Side-chain changes in a minibinder against a Bradyrhizobium DUF1330 protein

The target was a DUF1330 domain-containing protein from Bradyrhizobium: MFVDIDNASLAMAGSSLPGDQPIFMINLLRYRNEALYRDKSELPACSGREAYFTRYVPAFRKIATPQGVRPTWLGSVGALLVAAQGEAWHDAAIVRYPDFATFRAIVLSSDYRREAEPHRLAALADWRLIATTEVQVPADLQPRA

The starting binder had 75 residues: SGRPLFHLRSPQEFYEIMWDIDGQIDASEEINETSGDGRERREARRRIRRLKRARLQLYRDYEAWLEEEARRARQ

Backbone model:
């Protein structure tokens, strides 16, 4: 189970990613059957998936949208065709950050740690968070704004 | 399994509508936090409650859509 962002991984990524380029953050998400809060919670009981979309995402969006963060894609996982035995995911998502520094600033912020992070931790049974940059393609295939 | 309020065609459509509802909630929260007019603040709070109910219904419709898609895939 990997649901925490590791400070050493943040530092290493900061040194190995190009500066001043958008980051397309790939998320693999496996939800708890029931959301489980580390501290006592007065919120109604719900599934991990419901906590993620109706509690975490709104809190994350409030912090992240003013910083230029945008969702780009959400998919429902139908099958894992090549994966470790026992590996399971419910959803995959891509979120665009203006750069890695923006991502790092958000997840280290007191607002994120207080308002969003508890809901992510309550919602997710497992998580992969993979920072990518867009590869430029020949001019006739380049995306347009 | 009742009648959906939102006629979803994809996970991406769900995400886009959710994002829009959340944007409207945020705008109404700003009014509630900064307006000097008590009537305006009360109206904003009523809008927030309505939008949060819509968001929960959107999530329920998405769950139902996922269940239906899974059922179709088994056939």
């Amino acid at each position: 189970m990997f649901v925490d962002i590791d400070n050493a991984s943040l530092a290493m990524a900061g040194s190995s990613l190009p500066g001043d380029q958008p980051i397309f953050m790939i998320n693999l998400l496996r939800y708890r059957n029931e959301a489980l809060y580390r501290d006592k919670s007065e919120l109604p009981a719900c599934s991990g998936r419901e906590a993620y979309f109706t509690r975490y995402v709104p809190a994350f969006r409030k912090i992240a949208t003013p910083q230029g963060v945008r969702p780009t894609w959400l998919g429902s996982v139908g099958a894992l065709l090549v994966a470790a035995q026992g590996e399971a995911w419910h959803d995959a998502a891509i979120v665009r950050y203006p750069d890695f520094a923006t991502f790092r600033a958000i997840v280290l912020s007191s607002d994120y740690r207080r308002e969003a992070e508890p809901h992510r931790l309550a919602a997710l049974a497992d998580w992969r968070l993979i920072a990518t940059t867009e590869v430029q393609v020949p001019a006739d295939l380049q995306p347009r704004a | 399994s009742g009648r959906p309020l939102f006629h979803l065609r994809s996970p991406q459509e769900f995400y886009e509508i959710m994002w829009d509802i959340d944007g409207q909630i945020d705008a109404s929260e700003e009014i509630n936090e900064t307006s000097g007019d008590g009537r305006e603040r009360r109206e904003a709070r009523r809008r927030i409650r309505r939008l949060k109910r819509a968001r929960l219904q959107l999530y329920r419709d998405y769950e139902a859509w996922l269940e239906e898609e899974a059922r179709r895939a088994r056939q």

The site combined a helical stretch of the target, including Phe53, Val57 and Pro58, with a strand carrying Pro71 and Leu74. Charged target residues flanked these nonpolar ones: Arg49 and Glu50 at one end, Arg61 and Lys62 at the other. The binder met this surface with its first helix, from Pro11 to Glu29, and with Arg55, Tyr59 and Arg60 of its second.

All structures and effects described here came from computational prediction, and none was measured. Each mutant was compared with the parent sequence, meaning the best design up to that point.

1. Asp26Asn with Tyr59Val left computed binding about level. Residue 26 gave up its salt bridge to target Arg61, while the small valine kept target Arg49 and Glu50 but no longer reached Phe53 or Thr54. The binder shifted, and its Tyr15 found target Phe53 and Asp91, which may have compensated.

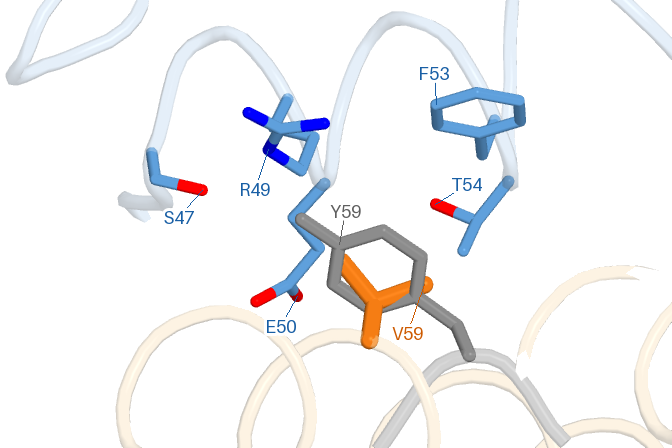
Tyr59Val beside target Arg49, Glu50, Phe53 and Thr54, with the old side chain gray, the new one orange and the target blue. Each close-up shows one of several predicted models, with close polar atoms joined by dashes; a bond that most other predictions lack is treated as absent in the text.

2. Asp26Phe with Tyr59Gln gave a large predicted loss. The pair removed the charge facing target Arg61 and the ring lying against target Phe53. The complex could not be modelled reliably, so no contacts explained the contrast with mutant 1.

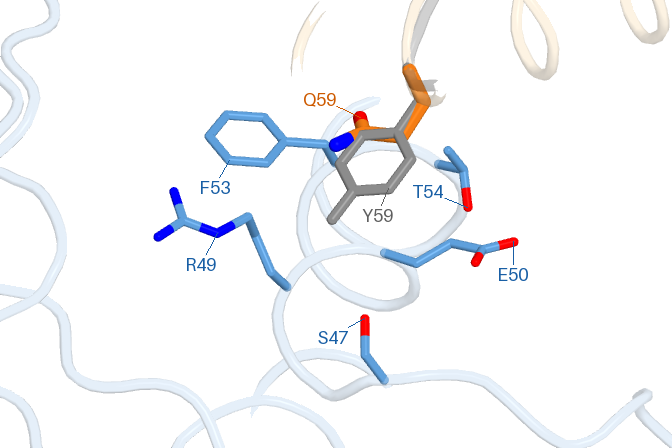
Tyr59Gln laid onto the parent's pose, near target Arg49, Glu50 and Phe53.

3. Gln12Asn and Asp22Leu, both in the first helix, were predicted to be harmless. The shorter amide kept the hydrogen bond to the backbone of target Leu74. Leucine added packing against target Val57, while binder Asp26 slipped off target Lys62. With no net gain, neither change was kept.

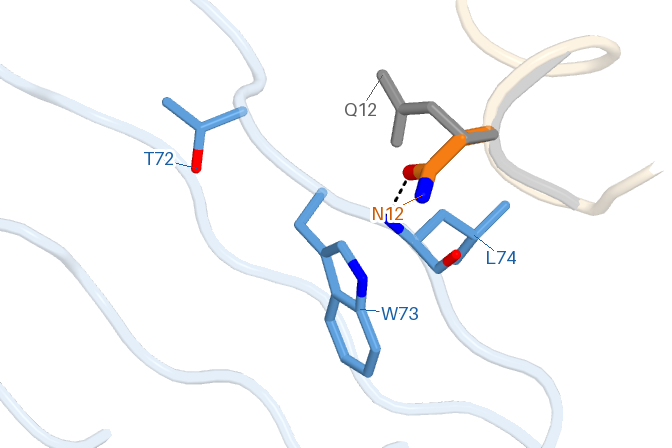
Gln12Asn beside target Thr72, Trp73 and Leu74.

4. The predicted effect of Glu33Ser was neutral. This first-helix glutamate had only grazed target Lys62, and serine made no lasting contact, suggesting a position at the edge of the interface.

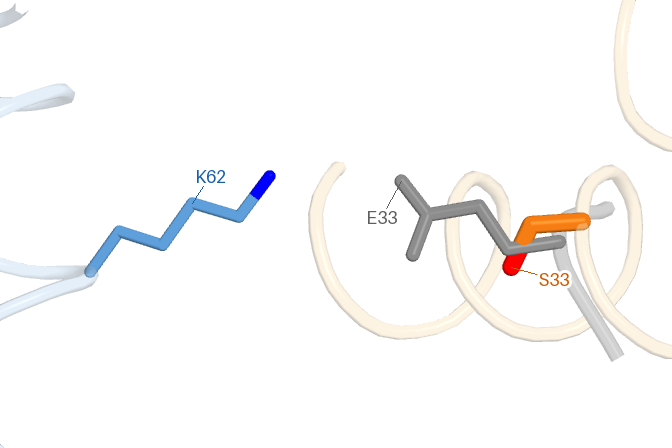
Glu33Ser and target Lys62.

5. Met18Gln scored below the parent sequence. Methionine, in the first helix, had lightly brushed target Phe53, and glutamine formed a hydrogen bond to that residue's backbone. The bond perhaps failed to repay the cost of taking an amide out of water into nonpolar surroundings.

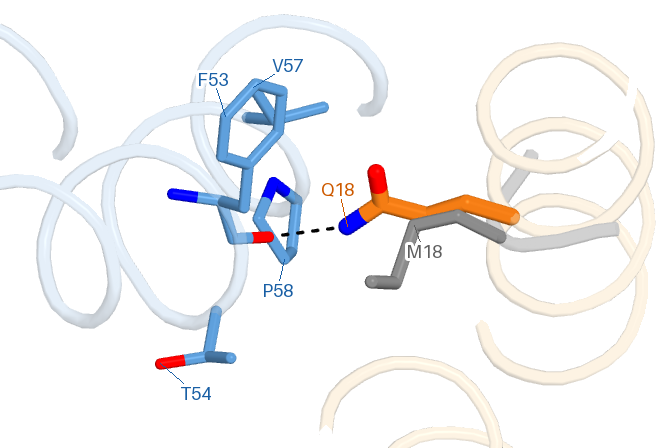
Met18Gln among target Phe53, Thr54, Val57 and Pro58.

6. With Asp22Trp and Gly23Glu, computed binding went down sharply. Aspartate had rested on target Pro58 and Arg61, with glycine just reaching that arginine. The mutant had no dependable placement. Added bulk may have crowded the target helix, though either change could have been responsible.

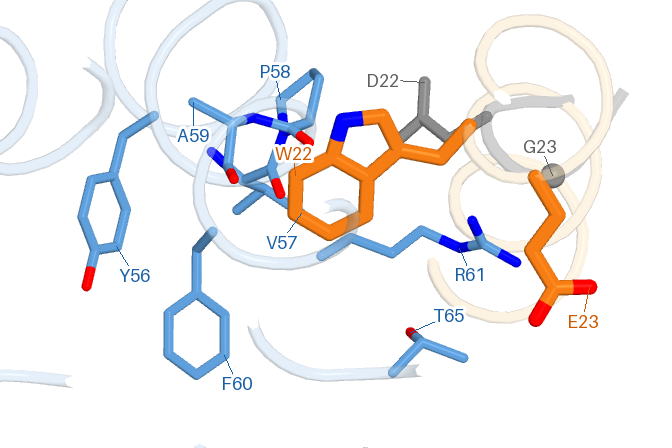
Asp22Trp and Gly23Glu laid onto the parent's pose, near target Val57, Pro58 and Arg61.

7. Tyr15Leu brought a predicted gain and entered the parent sequence. The first-helix tyrosine had lain against target Pro71 and Leu74, and leucine here retained only Pro71. Contacts were also lost elsewhere, so they did not explain the gain. A smaller, wholly nonpolar side chain may simply have fitted the strand better.

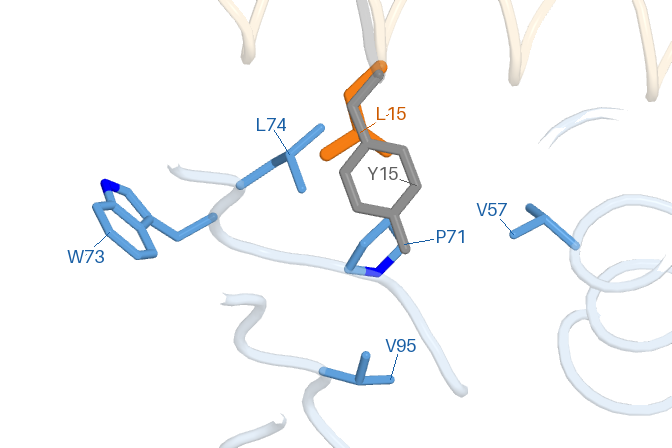
Tyr15Leu near target Val57, Pro71, Trp73 and Leu74.

8. Gln12Asn with Leu56Arg scored level with the parent sequence and was not carried forward. Asparagine again bonded to the backbone of target Leu74. In the second helix, arginine gave up leucine's packing against target Glu50, suggesting that this contact mattered little.

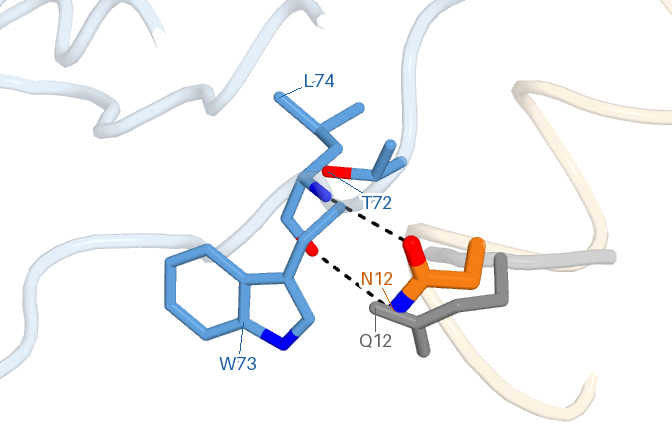
Gln12Asn alongside target Thr72, Trp73 and Leu74.

9. For Asp22Phe with Arg60Asn, the predicted effect was strongly negative, and no reliable binding mode emerged. A ring replaced the small side chain facing target Pro58 and Arg61, and the second helix lost the charge that had paired with target Glu50. Crowding, the missing salt bridge or both could have been the cause.

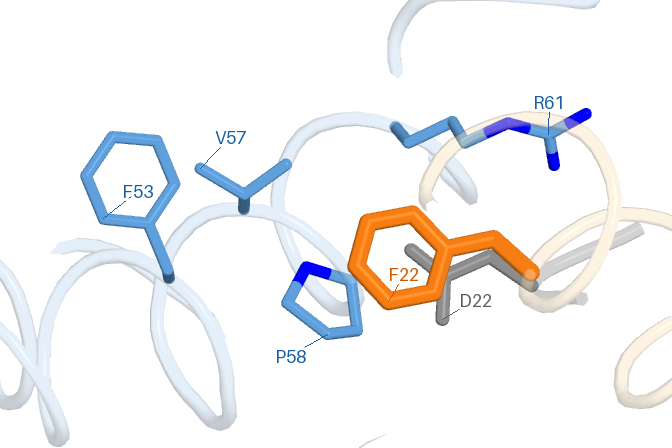
Asp22Phe with target Phe53, Val57, Pro58 and Arg61.

10. For Asp22Ile with Leu56Gln, the predicted effect was positive, and both joined the parent sequence. Isoleucine kept target Pro58 and Arg61 and added Val57, which binder Trp19 also regained. Glutamine only skimmed target Glu50 and Thr54. An aliphatic residue plausibly suited the nonpolar patch, but leucine had made the same contacts in mutant 3 without a gain, and neither change was tested alone.

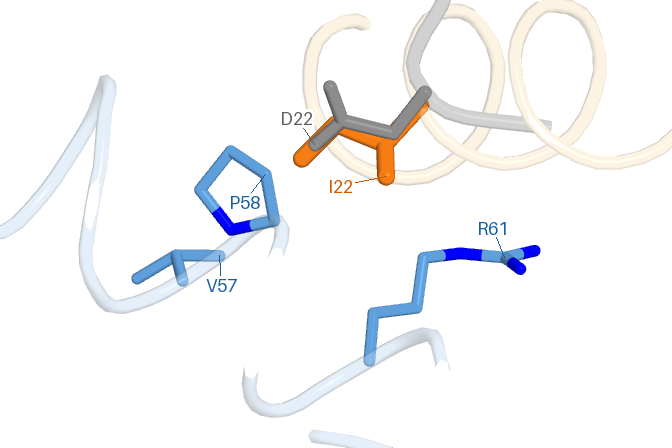
Asp22Ile against target Val57, Pro58 and Arg61.

11. Phe14Leu and Trp19Val, both in the first helix, were predicted to be very harmful together. Leucine held target Phe53 but lost Leu74, while valine lost target Val57 and the backbone hydrogen bond with Arg61. Binder Gln12's hydrogen bond and Asp26's salt bridge also disappeared, suggesting that the large rings had helped seat the whole helix.

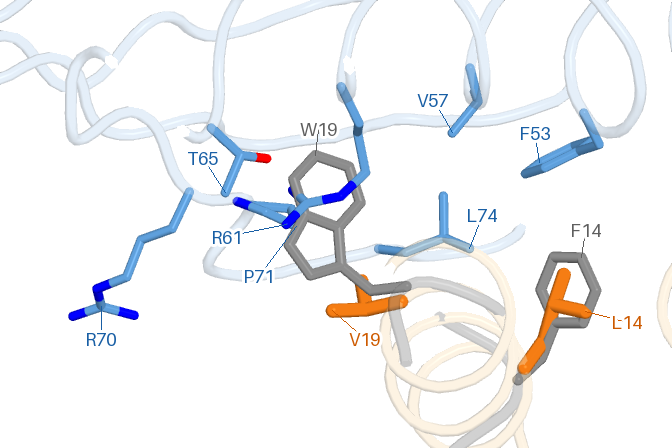
Trp19Val and Phe14Leu with target Phe53, Val57, Arg61, Pro71 and Leu74.

12. Asp26Ser with Leu66Val scored far below the parent sequence. Serine lost hold of target Arg61 and Lys62, and binder Glu29 lost its salt bridge to that lysine. Valine, in the second helix, scarcely reached target Arg49, where leucine had packed. Loosening both ends of the interface at once may have explained the size of the loss.

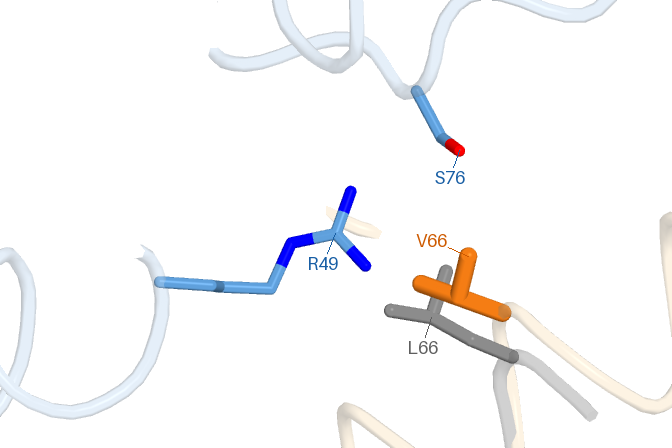
Leu66Val near target Arg49 and Ser76.

13. Met18Leu left computed binding essentially unchanged. Leucine settled against target Phe53, which methionine had only brushed, but the closer contact brought no clear advantage and the parent sequence kept methionine.

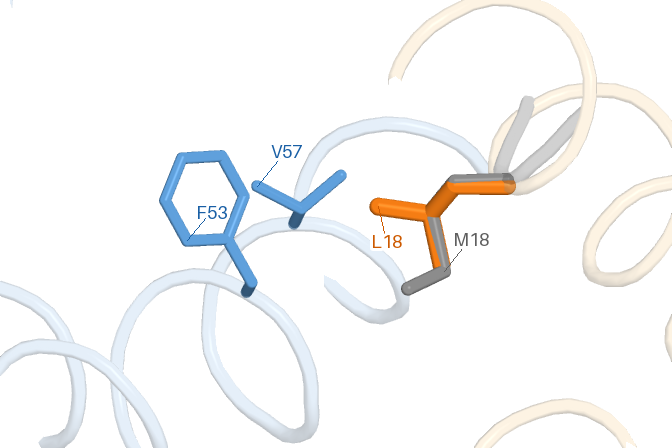
Met18Leu beside target Phe53 and Val57.

14. Trp19Gln with Leu66Glu produced a large predicted loss, and the binder's position became uncertain. Tryptophan had spanned target Val57, Arg61 and Pro71, and leucine had leaned on target Arg49. The polar replacements probably could not supply that packing, even though glutamate can in principle pair with arginine.

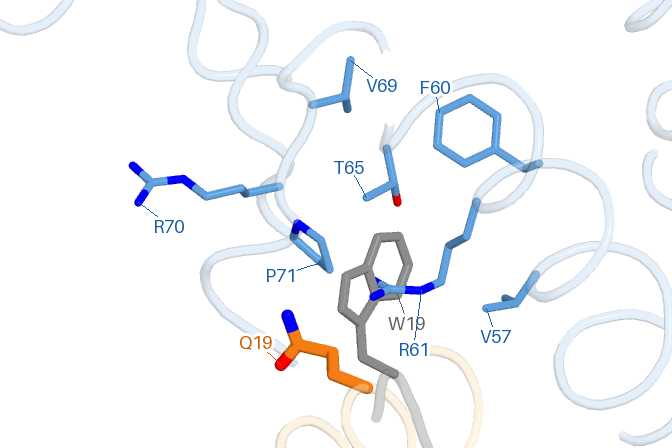
Trp19Gln among target Val57, Phe60, Arg61 and Pro71.

15. With Trp19Ile and Tyr59Arg, computed binding fell steeply, leaving no trustworthy model of the complex. Isoleucine was nonpolar but probably too small to bridge the target's helix and strand as tryptophan had. Arginine also put a positive charge where tyrosine had lain against target Arg49.

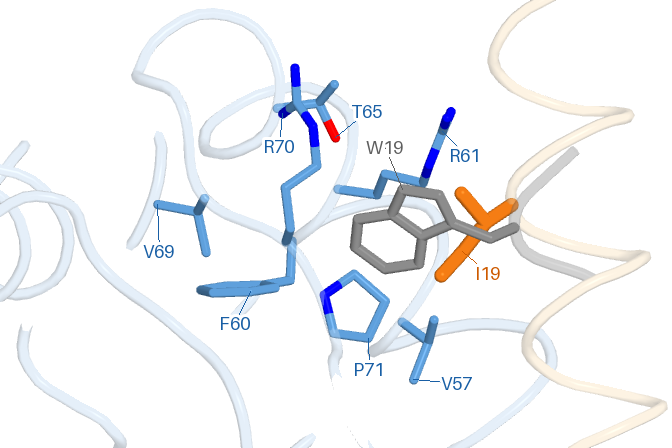
Trp19Ile among target Val57, Phe60, Arg61 and Pro71.

16. With Met18Leu and Ala54Leu, computed binding went up, and the pair passed into the parent sequence. Binder Leu18 again packed against target Phe53, while binder residue 54, in the second helix, had no stable target contact before or after. Since Met18Leu alone had been neutral, the gain appeared to need Ala54Leu. The contacts did not show why, though better packing within the binder was one possibility.

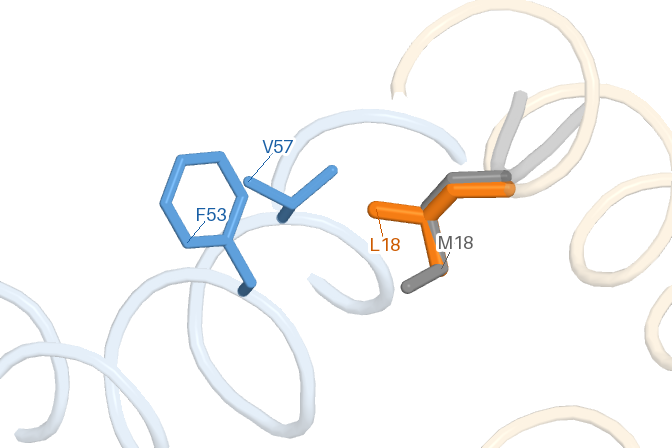
Met18Leu with target Phe53 and Val57.

17. Phe14Asn with Tyr59Phe had a strongly negative predicted effect and could not be placed with confidence. The pair removed the ring between target Phe53 and Leu74, along with the hydroxyl of a tyrosine that had bonded to the backbone of target Glu50. Mutant 1 had tolerated valine at binder position 59, which made Phe14Asn the likelier cause.

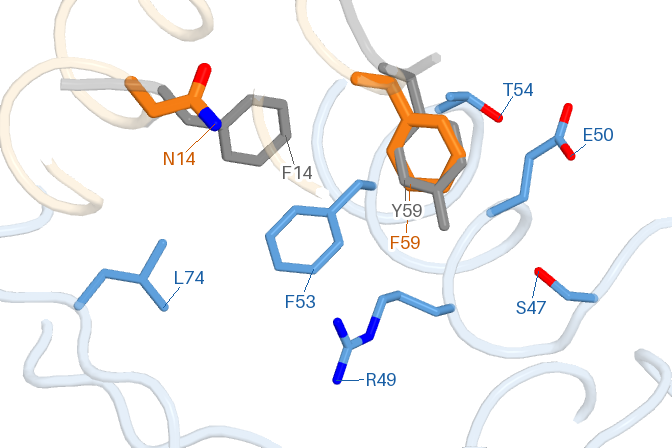
Tyr59Phe and Phe14Asn with target Arg49, Glu50, Phe53 and Leu74.

18. Phe14Tyr with Arg55Thr was predicted to be harmful. Tyrosine kept target Phe53 but lost Leu74, perhaps because its hydroxyl suited that nonpolar spot poorly. Threonine, in the second helix, lost arginine's contact with target Pro58. Binder Leu18 also left target Phe53, and binder Gln56 lost a hydrogen bond to target Glu50.

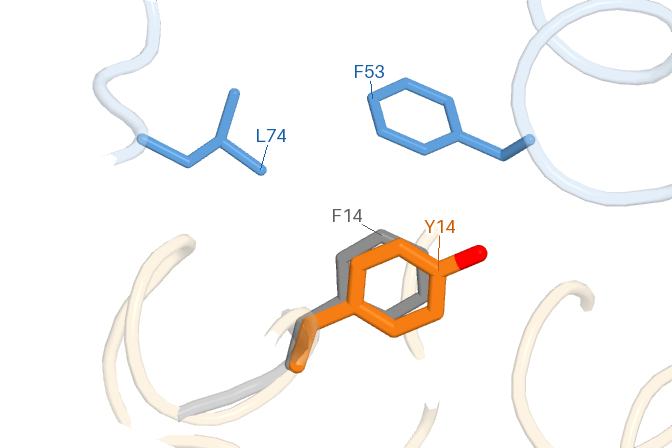
Phe14Tyr beside target Phe53 and Leu74.

19. Phe14Leu with Leu18Ala scored far below the parent sequence and gave no dependable binding mode. Both original side chains had rested on target Phe53, and the phenylalanine had also reached target Leu74. Shrinking them together probably left this patch poorly covered.

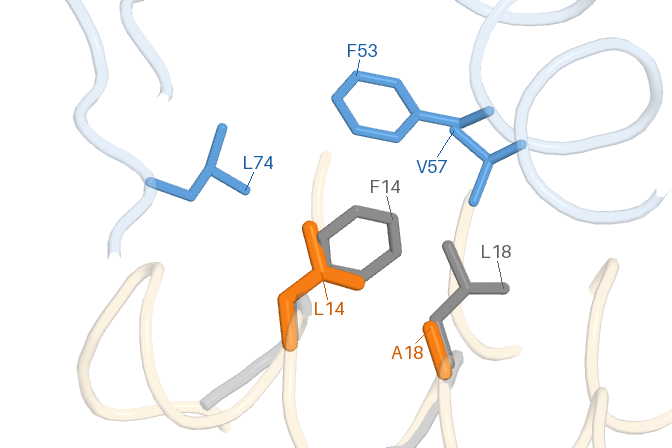
Phe14Leu and Leu18Ala with target Phe53, Val57 and Leu74.

The best design carried Tyr15Leu, Met18Leu, Asp22Ile, Ala54Leu and Leu56Gln. Its predicted binding was far above that of the start, and its interface was modelled with confidence.

Its sequence was: SGRPLFHLRSPQEFLEILWDIIGQIDASEEINETSGDGRERREARRRIRRLKRLRQQLYRDYEAWLEEEARRARQ

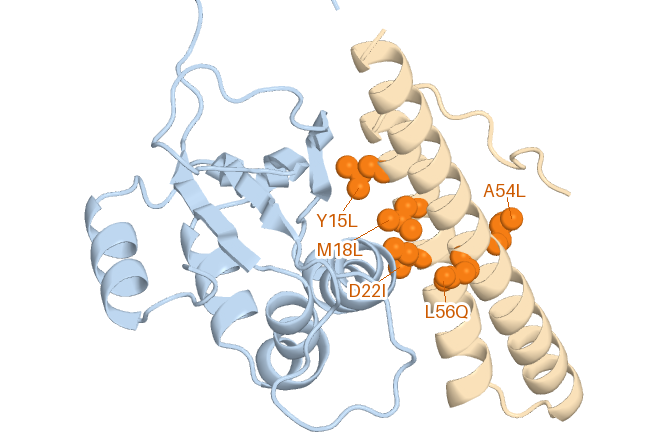
The final complex, with the target pale blue, the binder pale orange and side chains that differ from the start as orange spheres.

Against this target, the predictions favored a nonpolar face on the binder's first helix. Phe14 lay across target Phe53 and Leu74, and Trp19 spanned target Val57, Arg61 and Pro71. Every mutant replacing either ring scored lower, although each carried a second change. Around the rings, medium-sized aliphatic residues fared well: Leu15 on the target strand, Leu18 on target Phe53, and Ile22 over target Val57 and Pro58.

At the rim, the favored design kept an amide at binder position 12 for the backbone of target Leu74, and acids at 26 and 29 for target Arg61 and Lys62. Its second helix set Arg55 on target Pro58, Gln56 and Arg60 against target Glu50, Tyr59 along the target helix and Leu66 on target Arg49, with binder Leu54 away from the interface.

The predictions argued against glutamine at binder position 18 and, less directly because the changes came in pairs, against smaller or polar residues at 14 and 19, aromatic bulk at 22, and giving up rim contacts at both ends together.